Q: What chemical problem does this site pose? The target is the large ribosomal subunit protein uL22c of Phaeodactylum tricornutum, and the binder is an antibody Fv.

Target sequence: MSNTQSVTAVAKYIRMSPHKIRRVLDQIRGRSYQEALMILEFLPYDAGGPIWQVIHSAAANAKHNSGLDKKKLIIDKVFADEGPKLKRIRPRAQGRAYKILKPTCHITVVMKAID

Starting binder: VH: QVQLQQSDAELVKPGASVKISCKASGYDLPFDFSHWAKQKPEQGLEWIGYIDLNTGDTKYNEKFKGKATLTADKSSSTAYMQLNSLTSEDSAVYFCKRLIQPHWGQGTTLTVSS VL: DIQMTQSPASLSVSVGETVTITCRASENIGISLAWYQQKQGKSPQLLVYAASNLADGVPSRFSGSGSGTQYSLKINSLQSEDFGSYYCQHSDMYFTTFGGGTRLEIK

Modelled complex:
């Protein structure tokens, strides 16, 4: 049927919760590469930056490694997996510290080329 | 708070060069692109080019190749645009803009007078 | 390269009127279009992104529409602070193009 090549990129240990990332991923699933970048560029959510980087890097690698036309890429699959939580020490009144856990996630983007 | 502060207005003679700066503050920039635009008085916006602040990669509008040179200093979060061989046609307001969640600089007025 | 043709170049209207500004792209650009407002002596301010999404803090009397090659910015019930210049913008990661602009003046 169609000649479908795919490009996968993963960004690990993004210092943001999977929930915040998934909120933005839902807005770009199924869109073209160019439309996804436009949405991510202007969204008022901090999660837009890391996702933009993953998609941009994947598309650049696709052109470099396989000669794929960026204008023909579609966001096929996008998801976030929970990563390890980072321990941080937060000072408290009375000089006693406590540990807090900062979430991380891993972002996976799969794009496919259409002919 | 994200801010883009551009250098002050310039008054220069024809044939000279000028270097306009655009300093970003108020955010962490693991990567960013600095875009530049020209606007002559009471005219539209014209894209000049961009520089990737992390890698130094540039792309120029063909009309500005040879006229504009974009550079960056990542350690100071500052992008620069040098304009060479100035003529009166280069008199304009020049803007910088970041790519992600775009903010615009305040503009730098360049006046090239004989 | 993609060309953006914006019309009208200028428009003289009264407060309370409804205004429509258009942009035509030389090829299909999908939703990759933004609208900016610029007051004299000021930097451009984002109104609409992705063709139809209203930017934060922009009054609901502004709306954008269109896809493919035809795009519109509509201003319902024009207010005195809406006078100024308007630009459409298309960009991809390698190139940016602005429309020629529309000057919106008080009648």
């Amino acid at each position: 049927m169609s000649n479908t090549q795919s490009v996968t990129a993963v960004a690990k240990y993004i210092r943001m919760s999977p929930h915040k990332i998934r909120r933005v991923l839902d807005q770009i699933r199924g869109r073209s590469y160019q439309e996804a970048l436009m949405i991510l560029e202007f969204l008022p959510y901090d999660a837009g930056g890391p996702i933009w980087q993953v998609i941009h890097s994947a598309a650049a690698n696709a052109k470099h490694n396989s000669g794929l036309d960026k204008k023909k890429l579609i966001i096929d699959k996008v998801f976030a997996d929970e990563g390890p939580k980072l321990k941080r020490i937060r000072p408290r009144a009375q000089g006693r510290a406590y540990k807090i856990l900062k979430p991380t996630c891993h972002i996976t983007v799969v794009m496919k080329a259409i002919d | 708070q994200v801010q883009l502060q551009q250098s002050d207005a310039e008054l220069v003679k024809p044939g000279a060069s000028v270097k306009i700066s655009c300093k970003a503050s108020g955010y962490d920039l693991p990567f960013d692109f600095s875009h530049w635009a020209k606007q002559k008085p009471e005219q539209g916006l014209e894209w000049i080019g961009y520089i990737d602040l992390n890698t130094g990669d540039t792309k120029y509008n063909e009309k500005f190749k040879g006229k504009a040179t974009l550079t960056a200093d990542k350690s100071s979060s500052t992008a620069y645009m040098q304009l060479n061989s100035l003529t009166s046609e280069d008199s304009a307001v020049y803007f910088c803009k970041r790519l992600i969640q775009p903010h615009w600089g305040q503009g730098t007025t360049l006046t090239v007078s004989s | 390269d993609i060309q953006m043709t914006q019309s009208p170049a200028s428009l003289s209207v009264s407060v309370g009127e409804t205004v429509t500004i258009t942009c035509r792209a030389s090829e299909n650009i999908g939703i990759s279009l933004a609208w900016y407002q610029q007051k004299q002596g000021k930097s451009p301010q984002l109104l609409v992104y992705a063709a139809s999404n209203l930017a934060d803090g922009v009054p609901s009397r502004f709306s954008g529409s269109g896809s493919g090659t035809q795009y519109s910015l509509k201003i319902n019930s024009l207010q005195s602070e809406d006078f100024g210049s308007y630009y459409c913008q298309h960009s991809d990661m390698y190139f940016t193009t602005f429309g020629g602009g529309t000057r919106l003046e008080i009648k």

A: A largely helical surface mixes aromatic and aliphatic side chains with charged and polar ones, so a binder must cover greasy patches while leaving polar groups satisfied. All structures and binding effects here are inferred by computation rather than observed. H: and L: mark the binder's heavy and light chains, unprefixed residues are the target's, and numbering is sequential along each chain. Each trial alters the template, the best design so far.

Q: The first trial puts isoleucine in place of H:Phe31, which touches Trp52 and Gln53, and tryptophan in place of L:Met93, which touches Tyr33 and His56. Does binding improve?

A: No, the prediction is roughly neutral, and the template stays. Isoleucine keeps both contacts, tryptophan meets Trp52 and His56, and L:Asp92 gains a hydrogen bond to Gln34. Similar hydrophobic coverage may explain the tie.

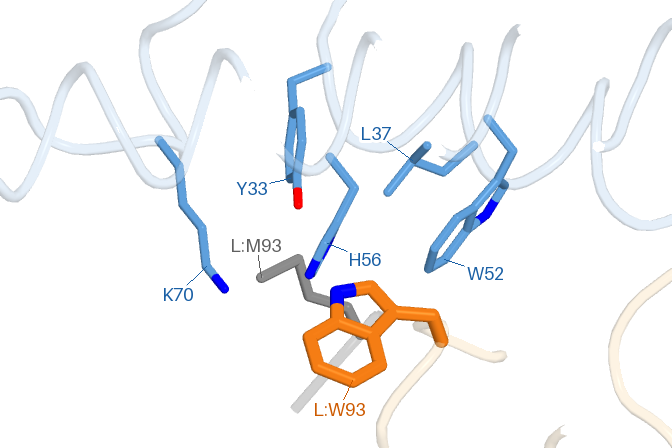
Tryptophan in place of L:Met93 near Trp52 and His56, with the old side chain gray, the new orange and target residues blue. Here and below, any dashes link polar atoms that lie close in one sampled model; the description keeps to bonds found in a majority of the models.

Q: Imagine glutamine in place of H:Ile100, which rests on Trp52, and valine in place of H:Pro102, which rests on Phe42. How would affinity compare?

A: It is predicted to be higher, and both replacements enter the template. Glutamine hydrogen-bonds to the Tyr45 backbone, while valine keeps Phe42. H:Lys97 gains a salt bridge with Glu41, H:Gln101 bonds to the Pro44 backbone, and L:Ile31 reaches Arg31. The polar gains plausibly outweigh lost packing, including H:Leu99 on Trp52 and L:Met93 on His56, though neither replacement can take sole credit.

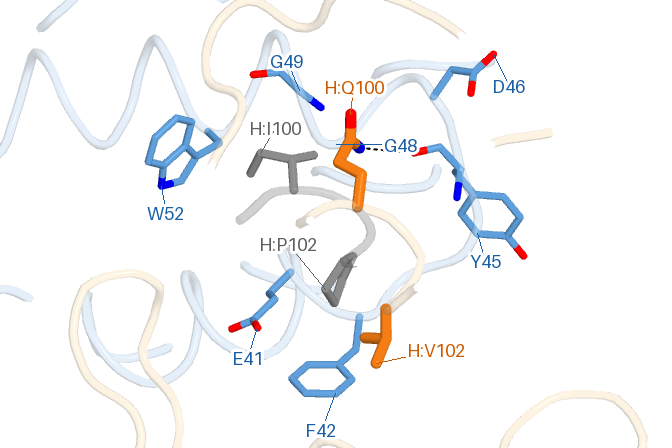
Glutamine in place of H:Ile100 and valine in place of H:Pro102, near Phe42, Tyr45 and Trp52.

Q: L:Ser91 hydrogen-bonds to Glu41 and touches Phe42, while L:Asp92 touches Leu37. Describe binding with glycine in place of L:Ser91 and phenylalanine in place of L:Asp92.

A: It is predicted to be far weaker. No reliable bound arrangement emerges, so blaming the removal of serine's hydroxyl is conjecture.

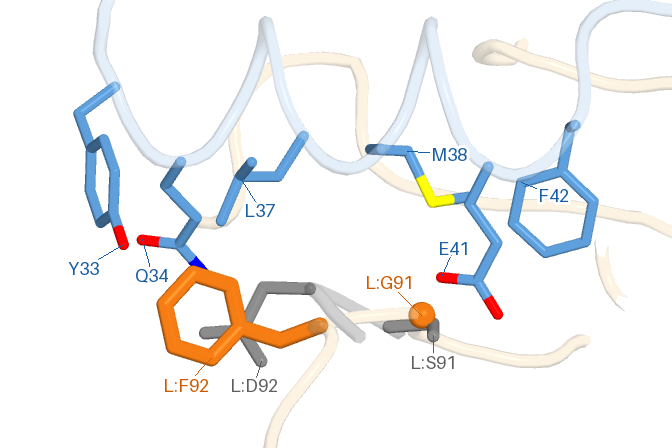
Glycine in place of L:Ser91 and phenylalanine in place of L:Asp92, near Leu37 and Glu41.

Q: H:Val102 touches Phe42, while L:Tyr94 lies against Leu37 and Trp52 and hydrogen-bonds to His56. Is affinity lost with proline in place of H:Val102 and threonine in place of L:Tyr94?

A: Yes, predicted affinity falls. Proline retains Phe42, but threonine makes no lasting contact, and L:Met93 loses its backbone bond to Glu41. Threonine is probably too short to stand in for the ring.

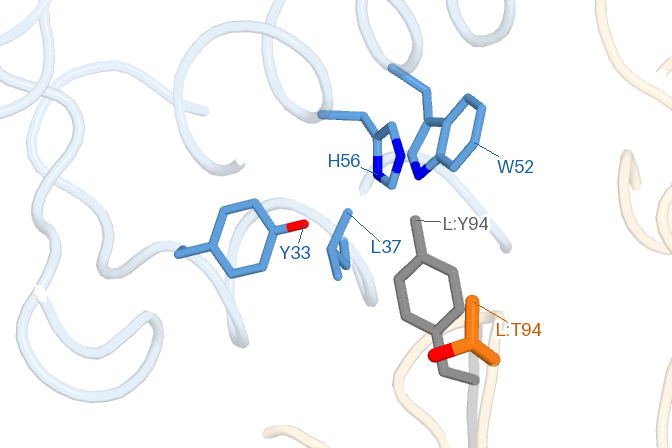
Threonine in place of L:Tyr94, near Leu37, Trp52 and His56.

Q: H:Gln101 bonds to the Glu41 and Pro44 backbones, while L:Ser32 bonds to the Gln34 backbone and touches Met38. Do asparagine in place of H:Gln101 and tyrosine in place of L:Ser32 improve binding?

A: No, predicted binding is much worse, with no trustworthy complex. Asparagine might fall short of its partner, or tyrosine might crowd the helix.

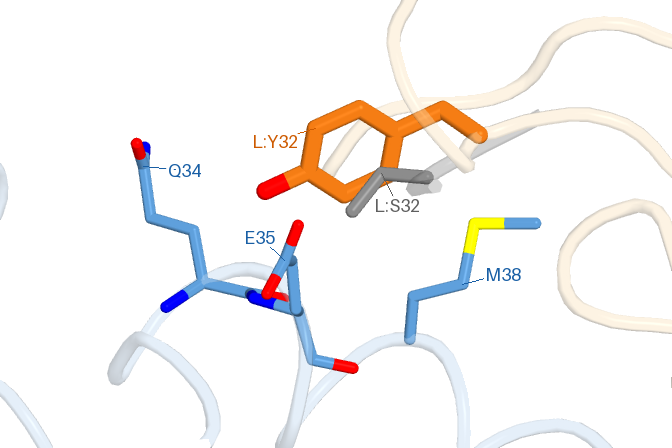
Tyrosine in place of L:Ser32, near Gln34 and Met38.

Q: Suppose we have lysine in place of L:Ser32 and leucine in place of L:Ser91, exchanging the serines that bond to Gln34 and Glu41. How would affinity compare?

A: Computed affinity is far lower, and the binder's placement is uncertain. Both positions may need a small hydrogen-bonding side chain.

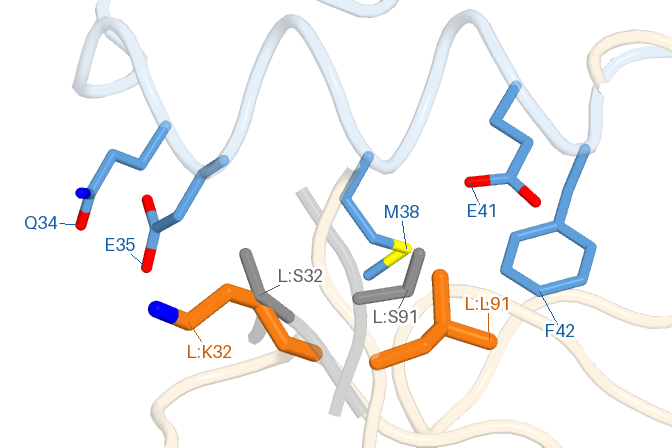
Lysine in place of L:Ser32 and leucine in place of L:Ser91, near Gln34 and Glu41.

Q: How does the design bind with glycine in place of L:Ser32, the partner of Gln34 and Met38, and leucine in place of L:Tyr94, the partner of Leu37, Trp52 and His56?

A: More weakly, by prediction. Glycine only grazes Met38, leucine finds no stable partner, and L:Ile31 loses its backbone bond to Glu35. Smallness at one position and greasiness at the other seem insufficient.

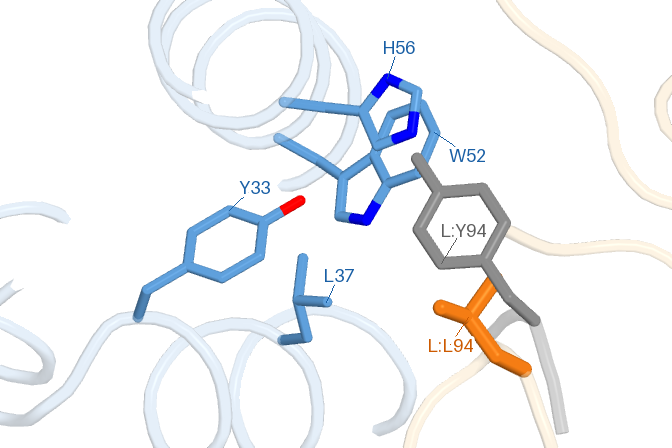
Leucine in place of L:Tyr94, near Leu37, Trp52 and His56.

Q: Is affinity lost with glutamine in place of H:Phe31, which contacts Trp52, and arginine in place of H:Leu99, which contacts Glu41?

A: Yes, the predicted loss is large. Arginine might seem a natural partner for glutamate, but there is no dependable structure to explain the result.

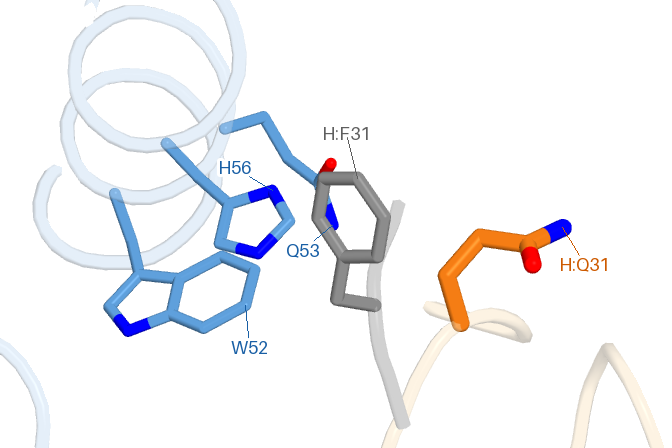
Glutamine in place of H:Phe31, near Trp52 and Gln53.

Q: L:Met93 now touches Leu37, Leu40, Glu41 and Trp52, and its backbone bonds to Glu41. Does binding improve with tryptophan in place of L:Met93 and serine in place of H:Val102, Phe42's neighbour?

A: No, modelled binding worsens. Serine still touches Phe42. Tryptophan bonds to the Leu37 backbone but gives up Leu40 and the Glu41 bond. Either the rigid ring or serine's poorer hydrophobic cover could be responsible.

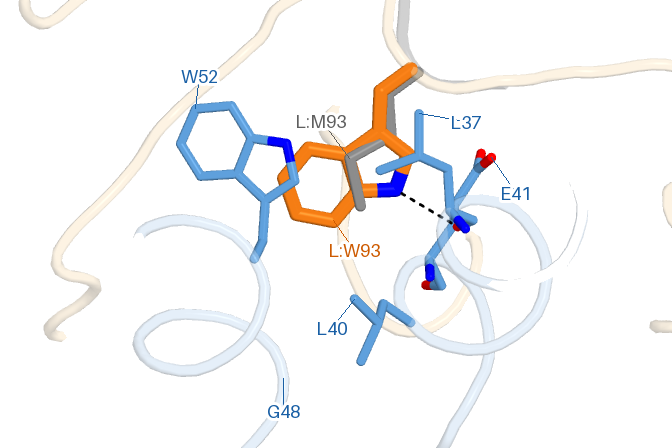
Tryptophan in place of L:Met93, near Leu37, Leu40 and Glu41.

Q: Imagine leucine in place of H:Phe31, which lies against Trp52, and valine in place of L:Leu33, which only brushes Met38. How would affinity compare?

A: It is predicted to be higher, and both replacements join the template. Each new residue keeps its predecessor's contact, while H:Gln101 loses its bond to the Pro44 backbone. The contacts do not explain the gain.

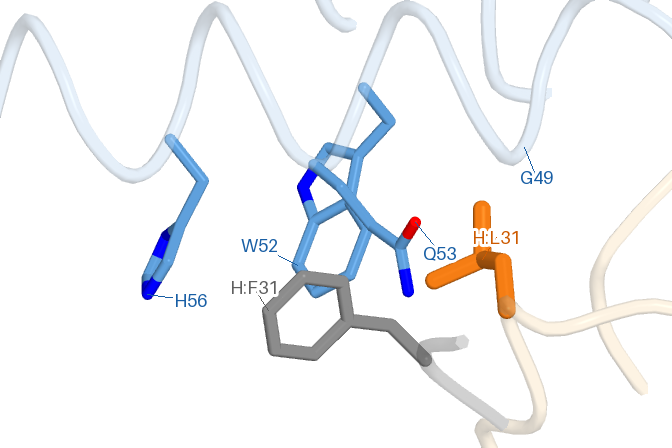
Leucine in place of H:Phe31, near Trp52 and Gln53.

Q: Describe binding with lysine in place of L:Asp92, now hydrogen-bonded to Gln34, and tryptophan in place of L:Met93, nestled among Leu37, Leu40, Glu41 and Trp52.

A: It is predicted to be far weaker, and the binder shifts. Lysine just grazes Glu41, while tryptophan meets Gly49 and keeps a backbone bond to Glu41. The H:Lys97 salt bridge, the H:Gln100 bond to Tyr45 and the H:Leu31 contact with Trp52 vanish, suggesting disruption across both chains.

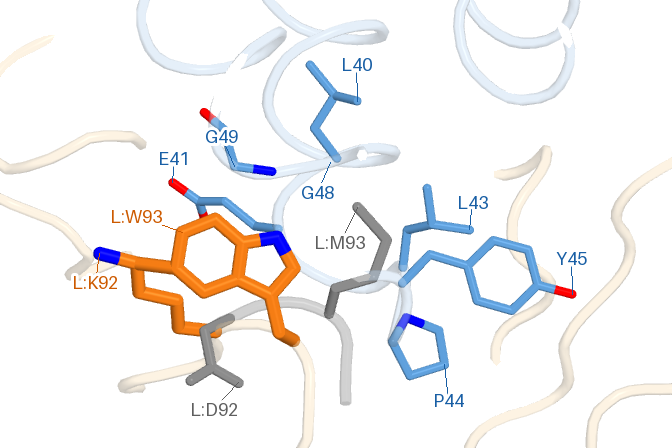
Lysine in place of L:Asp92 and tryptophan in place of L:Met93, near Glu41 and Gly49, with the old binder overlaid on the new pose.

Q: H:Gln100 bonds to the Tyr45 and Gly49 backbones and touches Gly48, while L:Gln89 skims Phe42. Do histidine in place of H:Gln100 and valine in place of L:Gln89 cost affinity?

A: Yes, computed affinity drops. Histidine makes only glancing contacts, valine makes none that persist, and H:Leu99 and L:Met93 lose contacts too. Glutamine's flexible amide probably reaches backbone groups that the ring cannot.

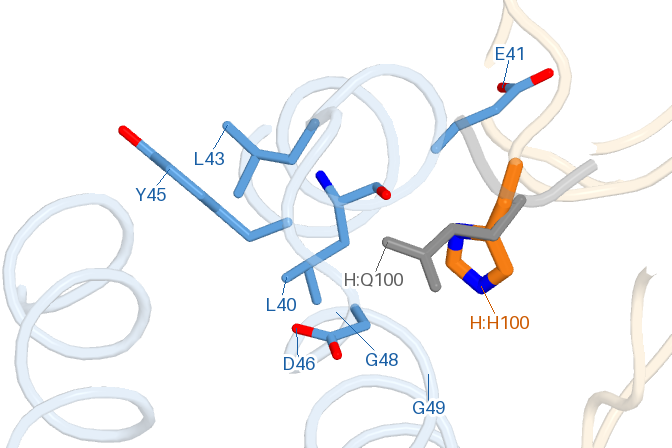
Histidine in place of H:Gln100, near Tyr45, Gly48 and Gly49.

Q: Does binding improve with tyrosine in place of H:Leu29, which hardly reaches Asp46, and valine in place of L:Ser32, which bonds to Gln34 and touches Met38?

A: No, it is predicted to be far worse. Tyrosine remains peripheral. Valine sits against Gln34, Glu35 and Met38 without the hydrogen bond, and the bonds from L:Ser91 to Glu41 and H:Gln100 to Tyr45 disappear. Extra packing apparently cannot compensate.

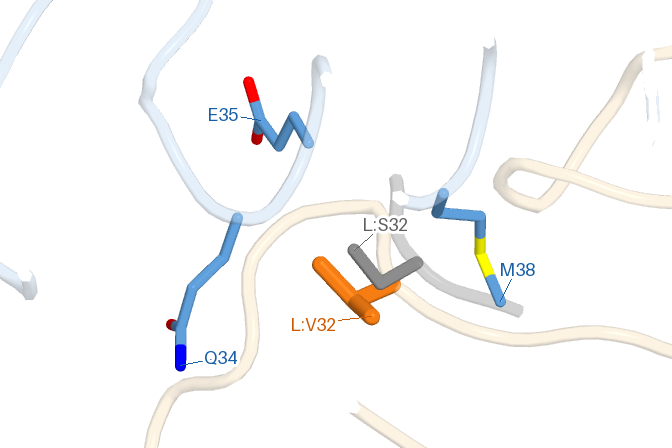
Valine in place of L:Ser32, near Gln34, Glu35 and Met38.

Q: Picture methionine in place of L:Tyr49, which covers Phe42 and Leu43, and threonine in place of L:Asp92, which bonds to Gln34. How would affinity compare?

A: Expected affinity is much lower, and no convincing complex forms in the prediction. Losing either aromatic packing or the carboxylate could matter.

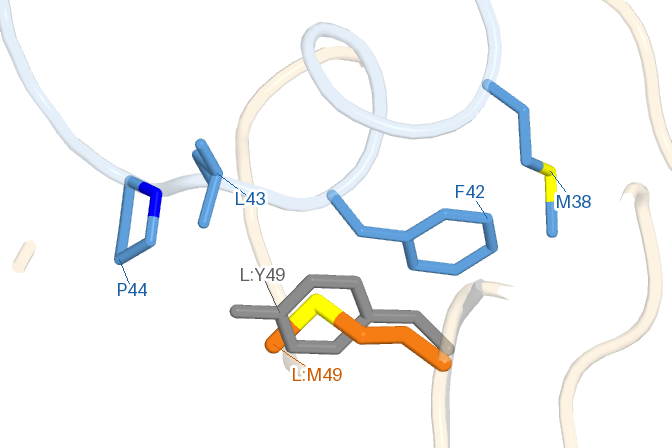
Methionine in place of L:Tyr49, near Phe42 and Leu43.

Q: How does the design bind with tryptophan in place of L:Met93 and threonine in place of L:Tyr94, where both old residues touch Leu37 and Trp52?

A: Far more weakly, by prediction. Tryptophan keeps methionine's packing partners but bonds to Leu37 instead of Glu41. Threonine holds nothing steadily, and H:Gln100 and L:Ile31 each lose a hydrogen bond. A neighbouring ring seems no substitute for the tyrosine.

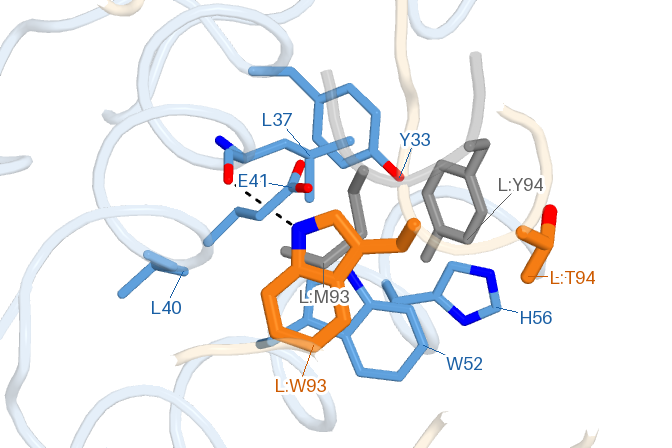
Tryptophan in place of L:Met93 and threonine in place of L:Tyr94, near Leu37 and Trp52.

Q: H:Val102 touches Glu41 and Phe42, while L:Ile31 touches Arg31, Glu35 and Ile39. Is affinity lost with arginine in place of H:Val102 and valine in place of L:Ile31?

A: Yes, predicted affinity falls sharply. Arginine moves to Pro44, valine keeps only its Glu35 packing, and L:Ser32 and H:Gln100 each lose a bond to the target backbone. Both old side chains may help seat the loops.

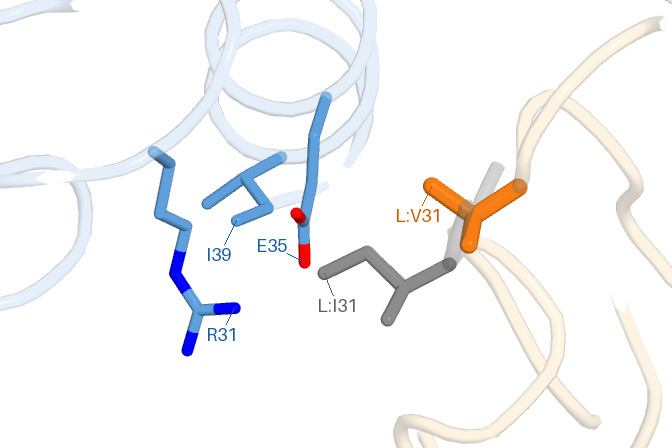
Valine in place of L:Ile31, near Arg31, Glu35 and Ile39.

Q: Does binding improve with lysine in place of L:Tyr49, beside Phe42 and Leu43, and arginine in place of L:Tyr94, which touches Leu37 and now bonds to both Trp52 and His56?

A: No, modelled binding is far worse, with no credible placement. Flexible cations probably suit these largely hydrophobic patches poorly.

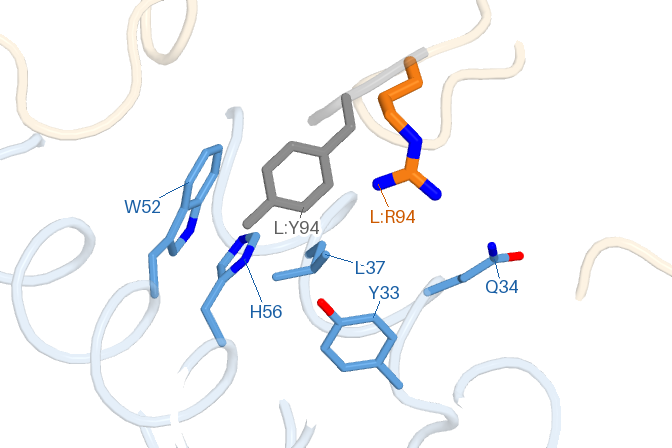
Arginine in place of L:Tyr94, near Leu37, Trp52 and His56.

Q: Imagine tyrosine in place of H:Phe33 and aspartate in place of L:Tyr94, where both old rings lie against Trp52. How would affinity compare?

A: It is predicted to be far lower. The new tyrosine keeps Trp52, while aspartate forms a salt bridge with Lys70. Some packing is gained elsewhere, but H:Gln100, L:Ser32 and L:Ser91 each lose a hydrogen bond. The ion pair apparently cannot repay those losses and the missing ring.

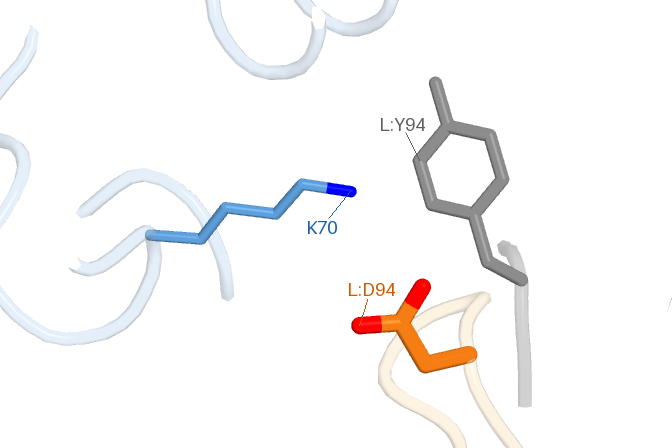
Aspartate in place of L:Tyr94, near Lys70, with the old binder overlaid on the new pose.

Q: Which design is best overall?

A: The one with leucine in place of H:Phe31, glutamine in place of H:Ile100, valine in place of H:Pro102 and valine in place of L:Leu33. Its predicted binding is far better than the starting design's, with moderate confidence in the interface.

Its sequence: VH: QVQLQQSDAELVKPGASVKISCKASGYDLPLDFSHWAKQKPEQGLEWIGYIDLNTGDTKYNEKFKGKATLTADKSSSTAYMQLNSLTSEDSAVYFCKRLQQVHWGQGTTLTVSS VL: DIQMTQSPASLSVSVGETVTITCRASENIGISVAWYQQKQGKSPQLLVYAASNLADGVPSRFSGSGSGTQYSLKINSLQSEDFGSYYCQHSDMYFTTFGGGTRLEIK

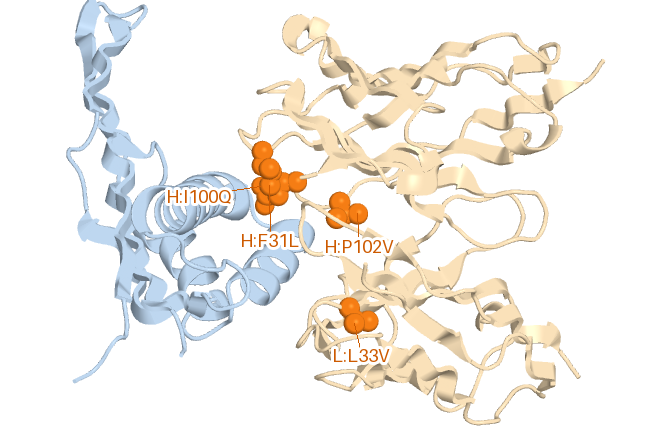
The final complex, with the target pale blue, the binder pale orange and side chains that differ from the start as orange spheres.

Q: What does this target want from a binder?

A: The predictions favor hydrophobic cover combined with well-placed polar groups, although paired replacements leave individual contributions uncertain. Around Trp52 they favor nonpolar H:Leu31 and H:Phe33, flexible L:Met93 and aromatic L:Tyr94, which also bonds to His56. Phe42 suits compact H:Val102 and the ring of L:Tyr49, while L:Ile31 reaches Ile39.

On the polar side, they favor H:Lys97 and L:Ser91 for Glu41, small L:Ser32 and acidic L:Asp92 for Gln34, and the amide of H:Gln100 for the Tyr45 and Gly49 backbones. They argue against replacing either serine, removing the ring of L:Tyr49 or L:Tyr94, or putting charges at hydrophobic contacts, and they show no gain in any trial with tryptophan in place of L:Met93.